# A nanobody against a Noctuidae salivary secreted peptide

## The covered surface

The nanobody covered a short stretch of a salivary secreted peptide from Noctuidae, possibly one domain of a larger protein. The site was a loop of mostly aromatic and aliphatic residues and the adjoining strand ends, with an arginine toward either side. All structures and binding outcomes described here were computed, and none was measured.

Target sequence: MRTSSIAILLCLIGAACSQSHDLVIGQAQYGDVIVYKADEVRYGFPFIVRQSILEYPEQGQKNYAYIKAIYIKDNDRDGTGGYPSISAGGVGQRFVKIKLKSQRGSGLNFTVTIYGRYV

Starting nanobody: QVQLQESGGGLVQAGDSLRLSCAASGRNFRIYMGGWFRQAPGKEREFVAASDDETYYGDSVKGRFTISRNNAKNTVYLQMNSLKPEDTAVYYCVALVAPRGWKPGDKPPSLYWGQGTQVTVSS

Folding the sequences together gives this model.
């Protein structure tokens, strides 16, 4: 999980600035292929913090590719975005566990794309 | 045009049970997530229960209340067992409602509140 210095600086300067809720780890290169793409949507509900756990490979599947990049785009652009994180695995591994957590009362609306390279 | 209508409230004694119902009008709409809040006089509105593919309960009602749904009837239920005087409140249904066939990328479901139903639990 990384937050760019520019994003951190902008939040410190702007009292009402909206922090980026995307997560970009690694960089897809020529020859890498999409090995996982999914939308994860949970709707906001008063009082409730929503959580989702996404795993690649999915339960019962085997993966022979090494993960090269993980792109988690928050489609909520109005300041109600959530908090993606990597709880296990990731770039350089053959698996990843992703946790998505919402703001209280808000939902989740993410597009998760994983690039990999077969050995 | 979607309205939520609560029913099943009333006056009961401590230890009794009640079942609240909340029906959404409009046959072209579906409850995506439903729940209940309550408000006693002079108190803030309190979360009671909510359900989608999981269930959530407020600490004060865990083990005594059960939330459920009938999707065919577009109805959310709250089974309230072992009622206490402290459960006296107006109970509000709240639901996320979307058109049939809703999918990610469409407009988000809209949140609706019911008008409330009084539950009074006497000693």
């Amino acid at each position: 999980m990384r937050t760019s210095s520019i994003a951190i600086l902008l939040c410190l300067i702007g009292a009402a600035c909206s922090q980026s809720h995307d997560l970009v780890i690694g960089q897809a290169q020529y020859g890498d292929v999409i090995v996982y793409k999914a939308d994860e949507v949970r709707y906001g509900f008063p009082f409730i913090v929503r959580q989702s756990i996404l795993e690649y490979p999915e339960q019962g599947q085997k993966n022979y590719a090494y993960i090269k990049a993980i792109y988690i785009k928050d489609n909520d652009r109005d300041g109600t975005g959530g908090y993606p994180s990597i709880s296990a695995g990731g770039v350089g591994q053959r698996f990843v566990k992703i946790k998505l957590k919402s703001q209280r009362g808000s939902g989740l609306n993410f597009t998760v794309t994983i690039y990999g390279r077969y050995v | 045009q979607v309205q939520l209508q609560e029913s099943g409230g009333g006056l009961v004694q401590a230890g009794d049970s009640l079942r609240l119902s909340c029906a959404a009008s409009g046959r072209n709409f579906r409850i995506y997530m439903g729940g209940w809040f309550r408000q006693a006089p002079g108190k803030e509105r309190e979360f009671v229960a909510a359900s989608d593919d999981e269930t959530y309960y407020g600490d004060s009602v865990k083990g005594r209340f059960t939330i459920s749904r009938n999707n065919a009837k577009n109805t959310v239920y709250l089974q309230m067992n072992s009622l206490k005087p402290e459960d006296t409140a107006v109970y509000y249904c709240v639901a996320l409602v979307a058109p049939r066939g809703w999918k990610p990328g469409d407009k988000p479901p809209s949140l609706y509140w019911g008008q409330g139903t009084q539950v009074t639990v006497s000693s």

Numbering is sequential along each chain, without an antibody scheme. At the start, the binder's CDR1 and CDR3 met the target's Y43 and F45, while its framework residues F37 and F47 lay against the target's P46, F47 and I48. Acidic residues in CDR2 paired with the target's R42 and R50. Each design added substitutions to the running best, initially the starting nanobody.

## CDR2 and CDR3 around the target's F45

The predicted change in binding for D52V, Y56Q and L111W was a large decrease. The binder's D52 had formed salt bridges with the target's R42 and R50, Y56 had rested on target I48, and L111 on target F45 and P46. The substitutions removed a charge, an aromatic ring and a compact aliphatic group together. No reliable pose emerged, so their effects could not be separated.

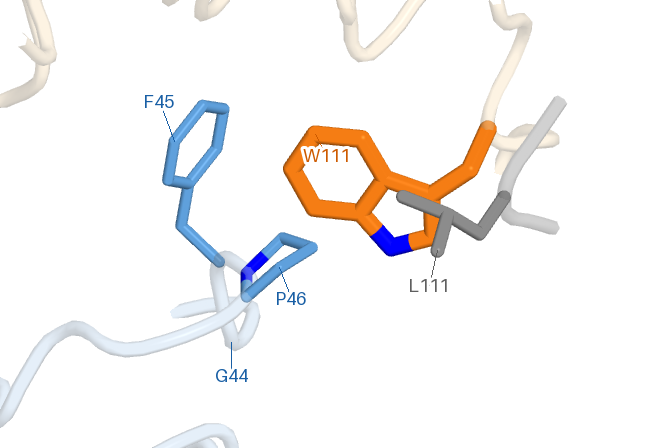
L111W beside target G44, F45 and P46, with the old side chain gray, the new one orange and the target's residues blue. Here and below, any dashes link polar atoms that lie close in one sampled model; a bond that most other predictions lack is treated as absent in the text.

With A50D and L96K, predicted binding deteriorated sharply relative to the running best. The binder's A50 and L96 had both touched the target's F45, and L96 also reached target Y43. The complex could not be modelled confidently. Burying charges beside aromatic rings probably cost too much, since charged groups must shed water to sit there.

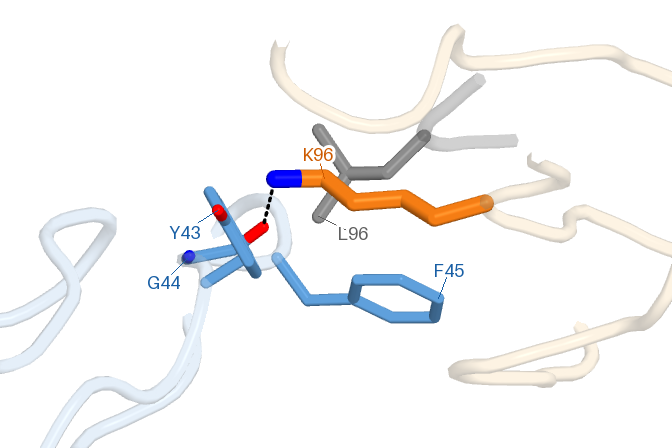
L96K with target Y43, G44 and F45.

Given Y56Q and L96Y, the binder was expected to bind worse. Glutamine only grazed target I48, where tyrosine had packed. The new Y96 kept leucine's partners, added target G44 and hydrogen-bonded to its backbone, but the binder's F47 lost the target's F47. The extra hydrogen bond apparently did not make up for the packing lost.

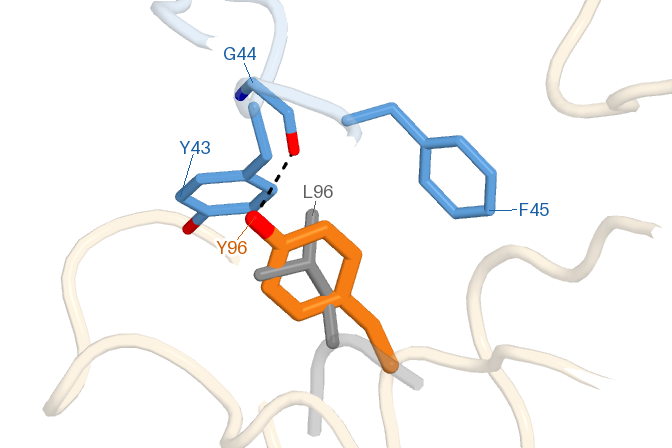
L96Y with target Y43, G44 and F45.

## The flanks of CDR1 and CDR3

R30I and P104L read as a probable gain in affinity, and this design became the running best. Binder position 30 had no stable contact before or after, and leucine at 104 lay against the target's V41 as proline had. The contacts did not explain the gain, though leucine may have fitted that edge better or freed the CDR3 backbone.

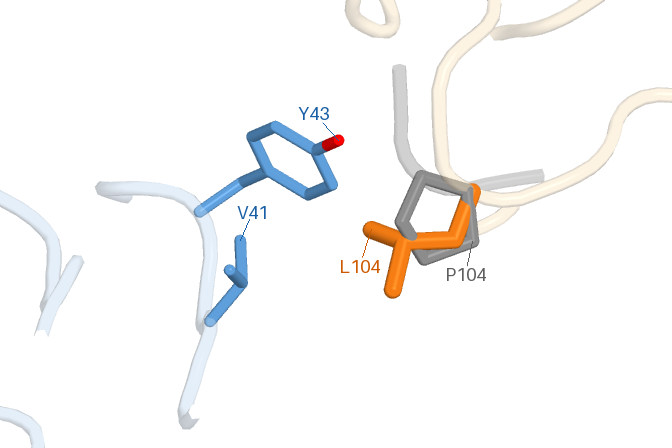
P104L with target V41 and Y43, the old binder laid onto the new pose.

For G34A and L111V, the computed change in binding was a decrease. Alanine at binder position 34 only brushed the target's F45, as glycine had. Valine at 111 lost leucine's hold on target F45 and P46, probably because it was too short. The binder's Y32 gained a hydrogen bond to the backbone of target Y43, but the running best stood.

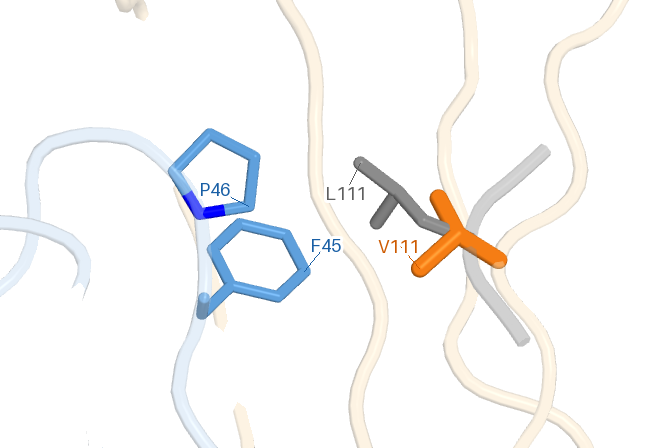
L111V with target F45 and P46.

## CDR2 and the target's I48

Modelled binding fell steeply with A50R and L96F, and no dependable pose was found. In the running best, the binder's A50 lay against target F45 and I48, and L96 against target F45. Both replacements were larger, and arginine brought a positive charge near the target's R50. Crowding or repulsion could have been responsible.

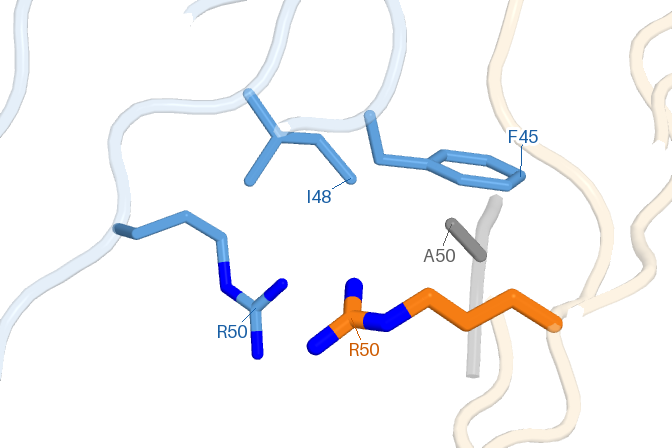
A50R with target F45, I48 and R50.

A binder carrying A50M and E54W was predicted to bind far worse. Methionine kept target F45 but lost target I48, and tryptophan, like the glutamate before it, scarcely reached target R42. The binder's M33, F47 and Y56 lost their contacts with target R50, F47 and I48, respectively. This suggested that added bulk, even uncharged, had shifted the target loop in its seat.

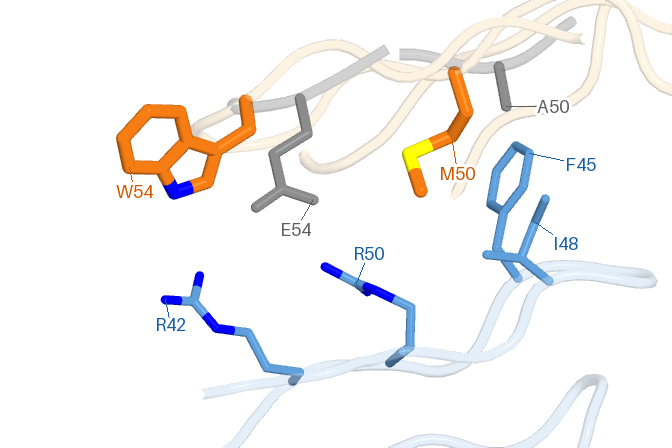
A50M and E54W with target R42, F45, I48 and R50.

Y56W and A98V came out as a likely gain in affinity and were carried forward. Tryptophan packed against the target's I48 as tyrosine had, perhaps offering it a broader nonpolar face. Binder position 98 had no lasting contact either way, and L104 lost target V41. Neither substitution could be credited alone.

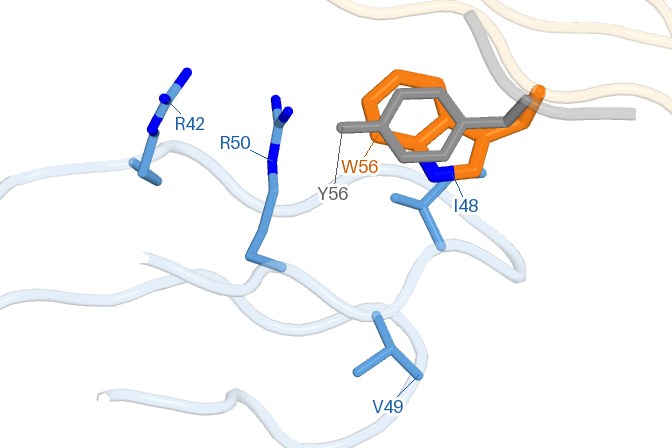
Y56W with target R42, I48, V49 and R50.

## The target's arginines and the loop between them

The predicted effect of Y32M and D52Y was a decrease in binding. Methionine still lay on the target's Y43, but tyrosine at 52 gave up the salt bridge to target R50 and hardly touched it. The binder's D53 took over that arginine, while both D53 and E54 lost target R42. A bulky ring may have disturbed the neighbouring charge pairs.

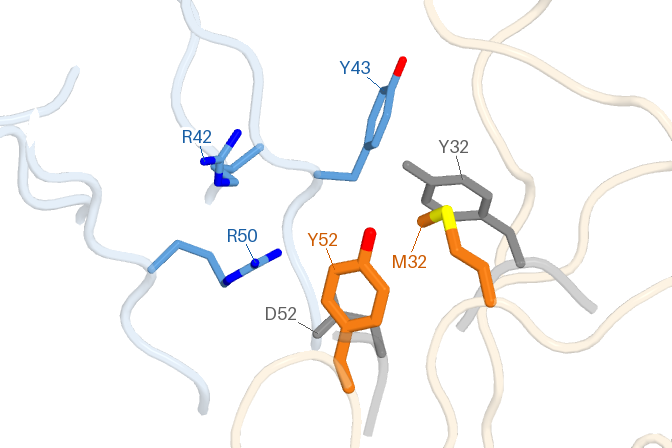
D52Y and Y32M with target R42, Y43 and R50.

Against the running best, G34F and L111W greatly weakened predicted binding. Phenylalanine made no more than glycine's glancing contact with target F45, and tryptophan kept leucine's partners, target F45 and P46. Some contacts appeared elsewhere, but the binder's M33 lost target R50, A50 lost target I48, and E54 lost its bridge to target R42. The two large rings seemed to have displaced their surroundings.

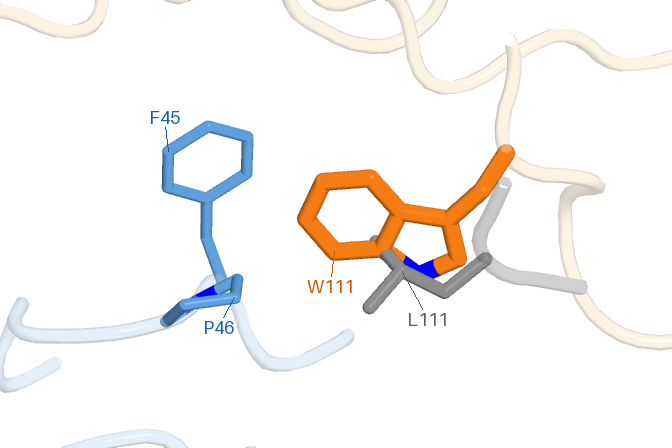
L111W with target F45 and P46.

With D52G, W56F and W102D, the binder was expected to bind better, and this became the running best. Phenylalanine kept the contact with target I48. Glycine gave up the bridge to target R50, and aspartate at 102 gave up tryptophan's packing on target Y43.

Meanwhile, the binder's D53 picked up target R50, and its Y32 formed hydrogen bonds to that arginine and to the backbone of target Y43. Removing side chains may have let these neighbours settle closer, although no substitution was tested alone.

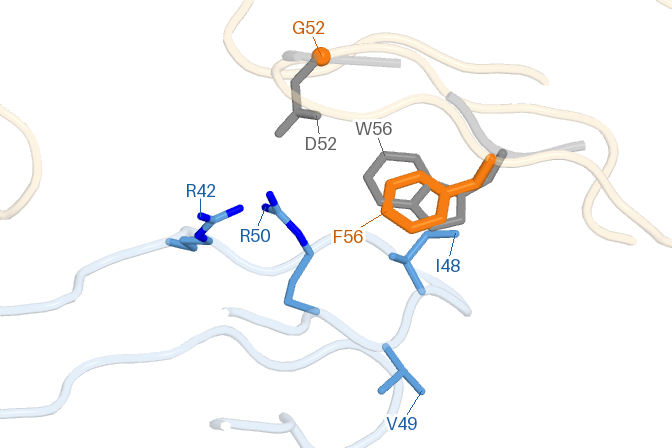
W56F and D52G with target R42, I48, V49 and R50.

## CDR1 and the target's Y43

M33A and L104R read as a probable large loss in affinity. Alanine still touched target F45, but arginine lost leucine's packing on target V41 and only skimmed target Y43. The binder's Y32 lost both hydrogen bonds, and E54 its bridge to target R42. A charge probably suited the nonpolar edge poorly, and shortening residue 33 may have loosened CDR1.

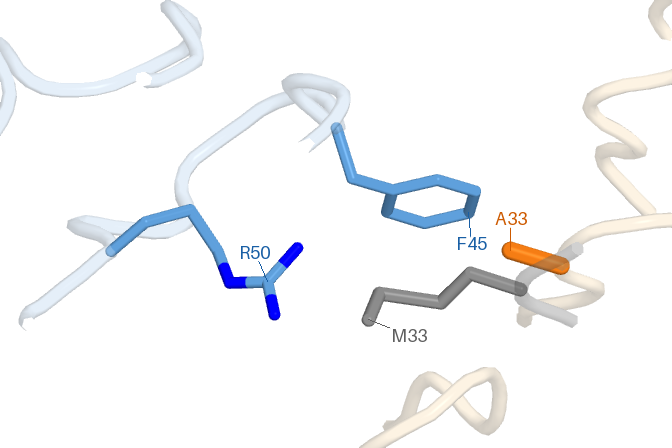
M33A with target F45 and R50.

Y32L and A50S gave a computed decrease in binding. Both kept their packing partners, target Y43 and F45 respectively, but leucine made neither of tyrosine's hydrogen bonds. The binder's V98 and G105 also lost target Y43, and E54 lost target R42. The likely costs were the missing tyrosine and a polar serine placed against a nonpolar ring.

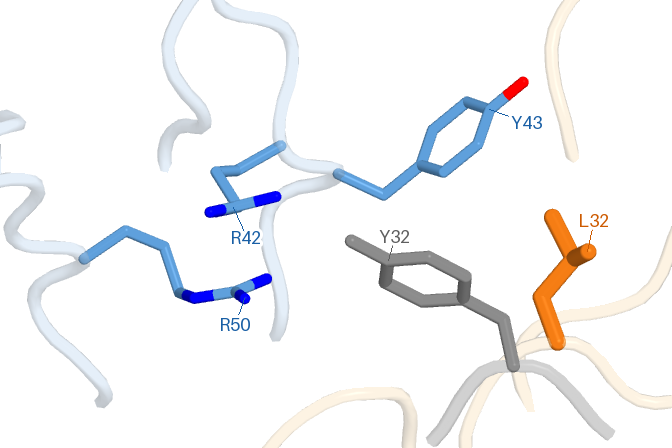
Y32L with target R42, Y43 and R50.

Predicted binding deteriorated severely with G35W and D53W, leaving no trustworthy pose. The binder's G35 had sat just within reach of target F45, probably with little room for a tryptophan. Its D53 had bridged both target R42 and R50, which an uncharged ring could not do.

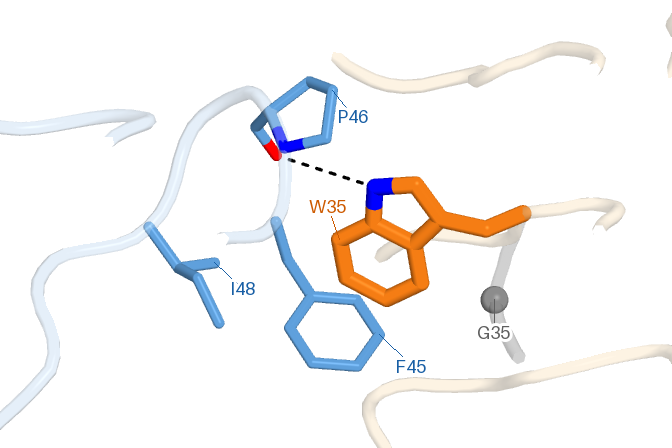
G35W with target F45, P46 and I48.

Given Y32E, L96Y and L104F, the nanobody was predicted to bind much worse. Glutamate lost tyrosine's hydrogen bonds and barely met target Y43, while phenylalanine at 104 held neither target V41 nor Y43. Y96 spread across target Y43, G44 and F45, yet the binder's E54 lost both arginines. As before, wider contact at position 96 came with losses elsewhere.

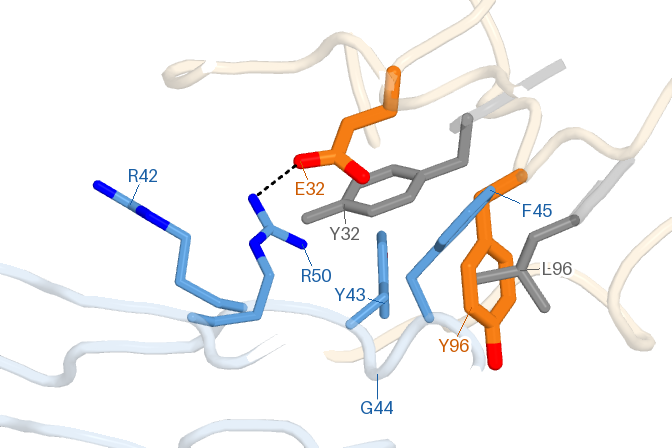
L96Y and Y32E with target R42, Y43, G44, F45 and R50.

Y32L, F56M and L104M amounted to a probable large loss in affinity. Leucine again touched target Y43 without hydrogen bonds. M56 kept target I48 and added target R50, while M104 kept target Y43 but lost target V41. The binder gained some packing along the loop, but its F47 lost the target's F47 and E54 lost target R42. Flexible methionines may have been poor replacements for more defined shapes.

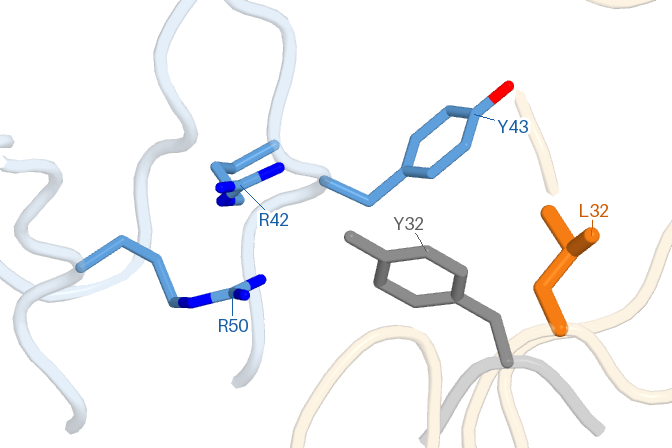
Y32L with target R42, Y43 and R50.

## What the target wants

The best design overall carried R30I, D52G, Y56F, A98V, W102D and P104L. It had a confidently modelled interface and was predicted to bind far better than the starting nanobody.

Final nanobody: QVQLQESGGGLVQAGDSLRLSCAASGRNFIIYMGGWFRQAPGKEREFVAASGDETFYGDSVKGRFTISRNNAKNTVYLQMNSLKPEDTAVYYCVALVVPRGDKLGDKPPSLYWGQGTQVTVSS

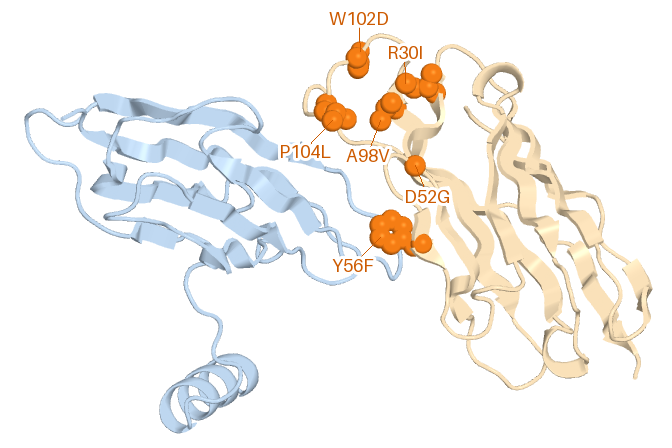
The final complex, with the target pale blue, the binder pale orange and the side chains that differ from the start as orange spheres.

Because substitutions came in groups, the preferences at single positions remained inferences. The predictions favored a close, nonpolar seat for the target's F45 and P46, formed by binder M33, A50, V94, L96 and L111, with small glycines at 34 and 35. The binder's framework F37 and F47 covered the loop's tip, and an aromatic residue at 56, phenylalanine or tryptophan, suited the target's I48.

Around the target's Y43, they favored tyrosine at binder position 32 for both packing and hydrogen bonding, and leucine at 104, which also reached target V41. The binder's V98 and P109 added packing there, and G105 and K107 added backbone hydrogen bonds. The target's R42 and R50 were served by acidic residues at binder positions 53 and 54, while position 52 could be glycine.

The predictions argued against charge or extra bulk around the target's F45, shortening binder residue 111, replacing the tyrosine at 32, and putting large rings at 52 to 54.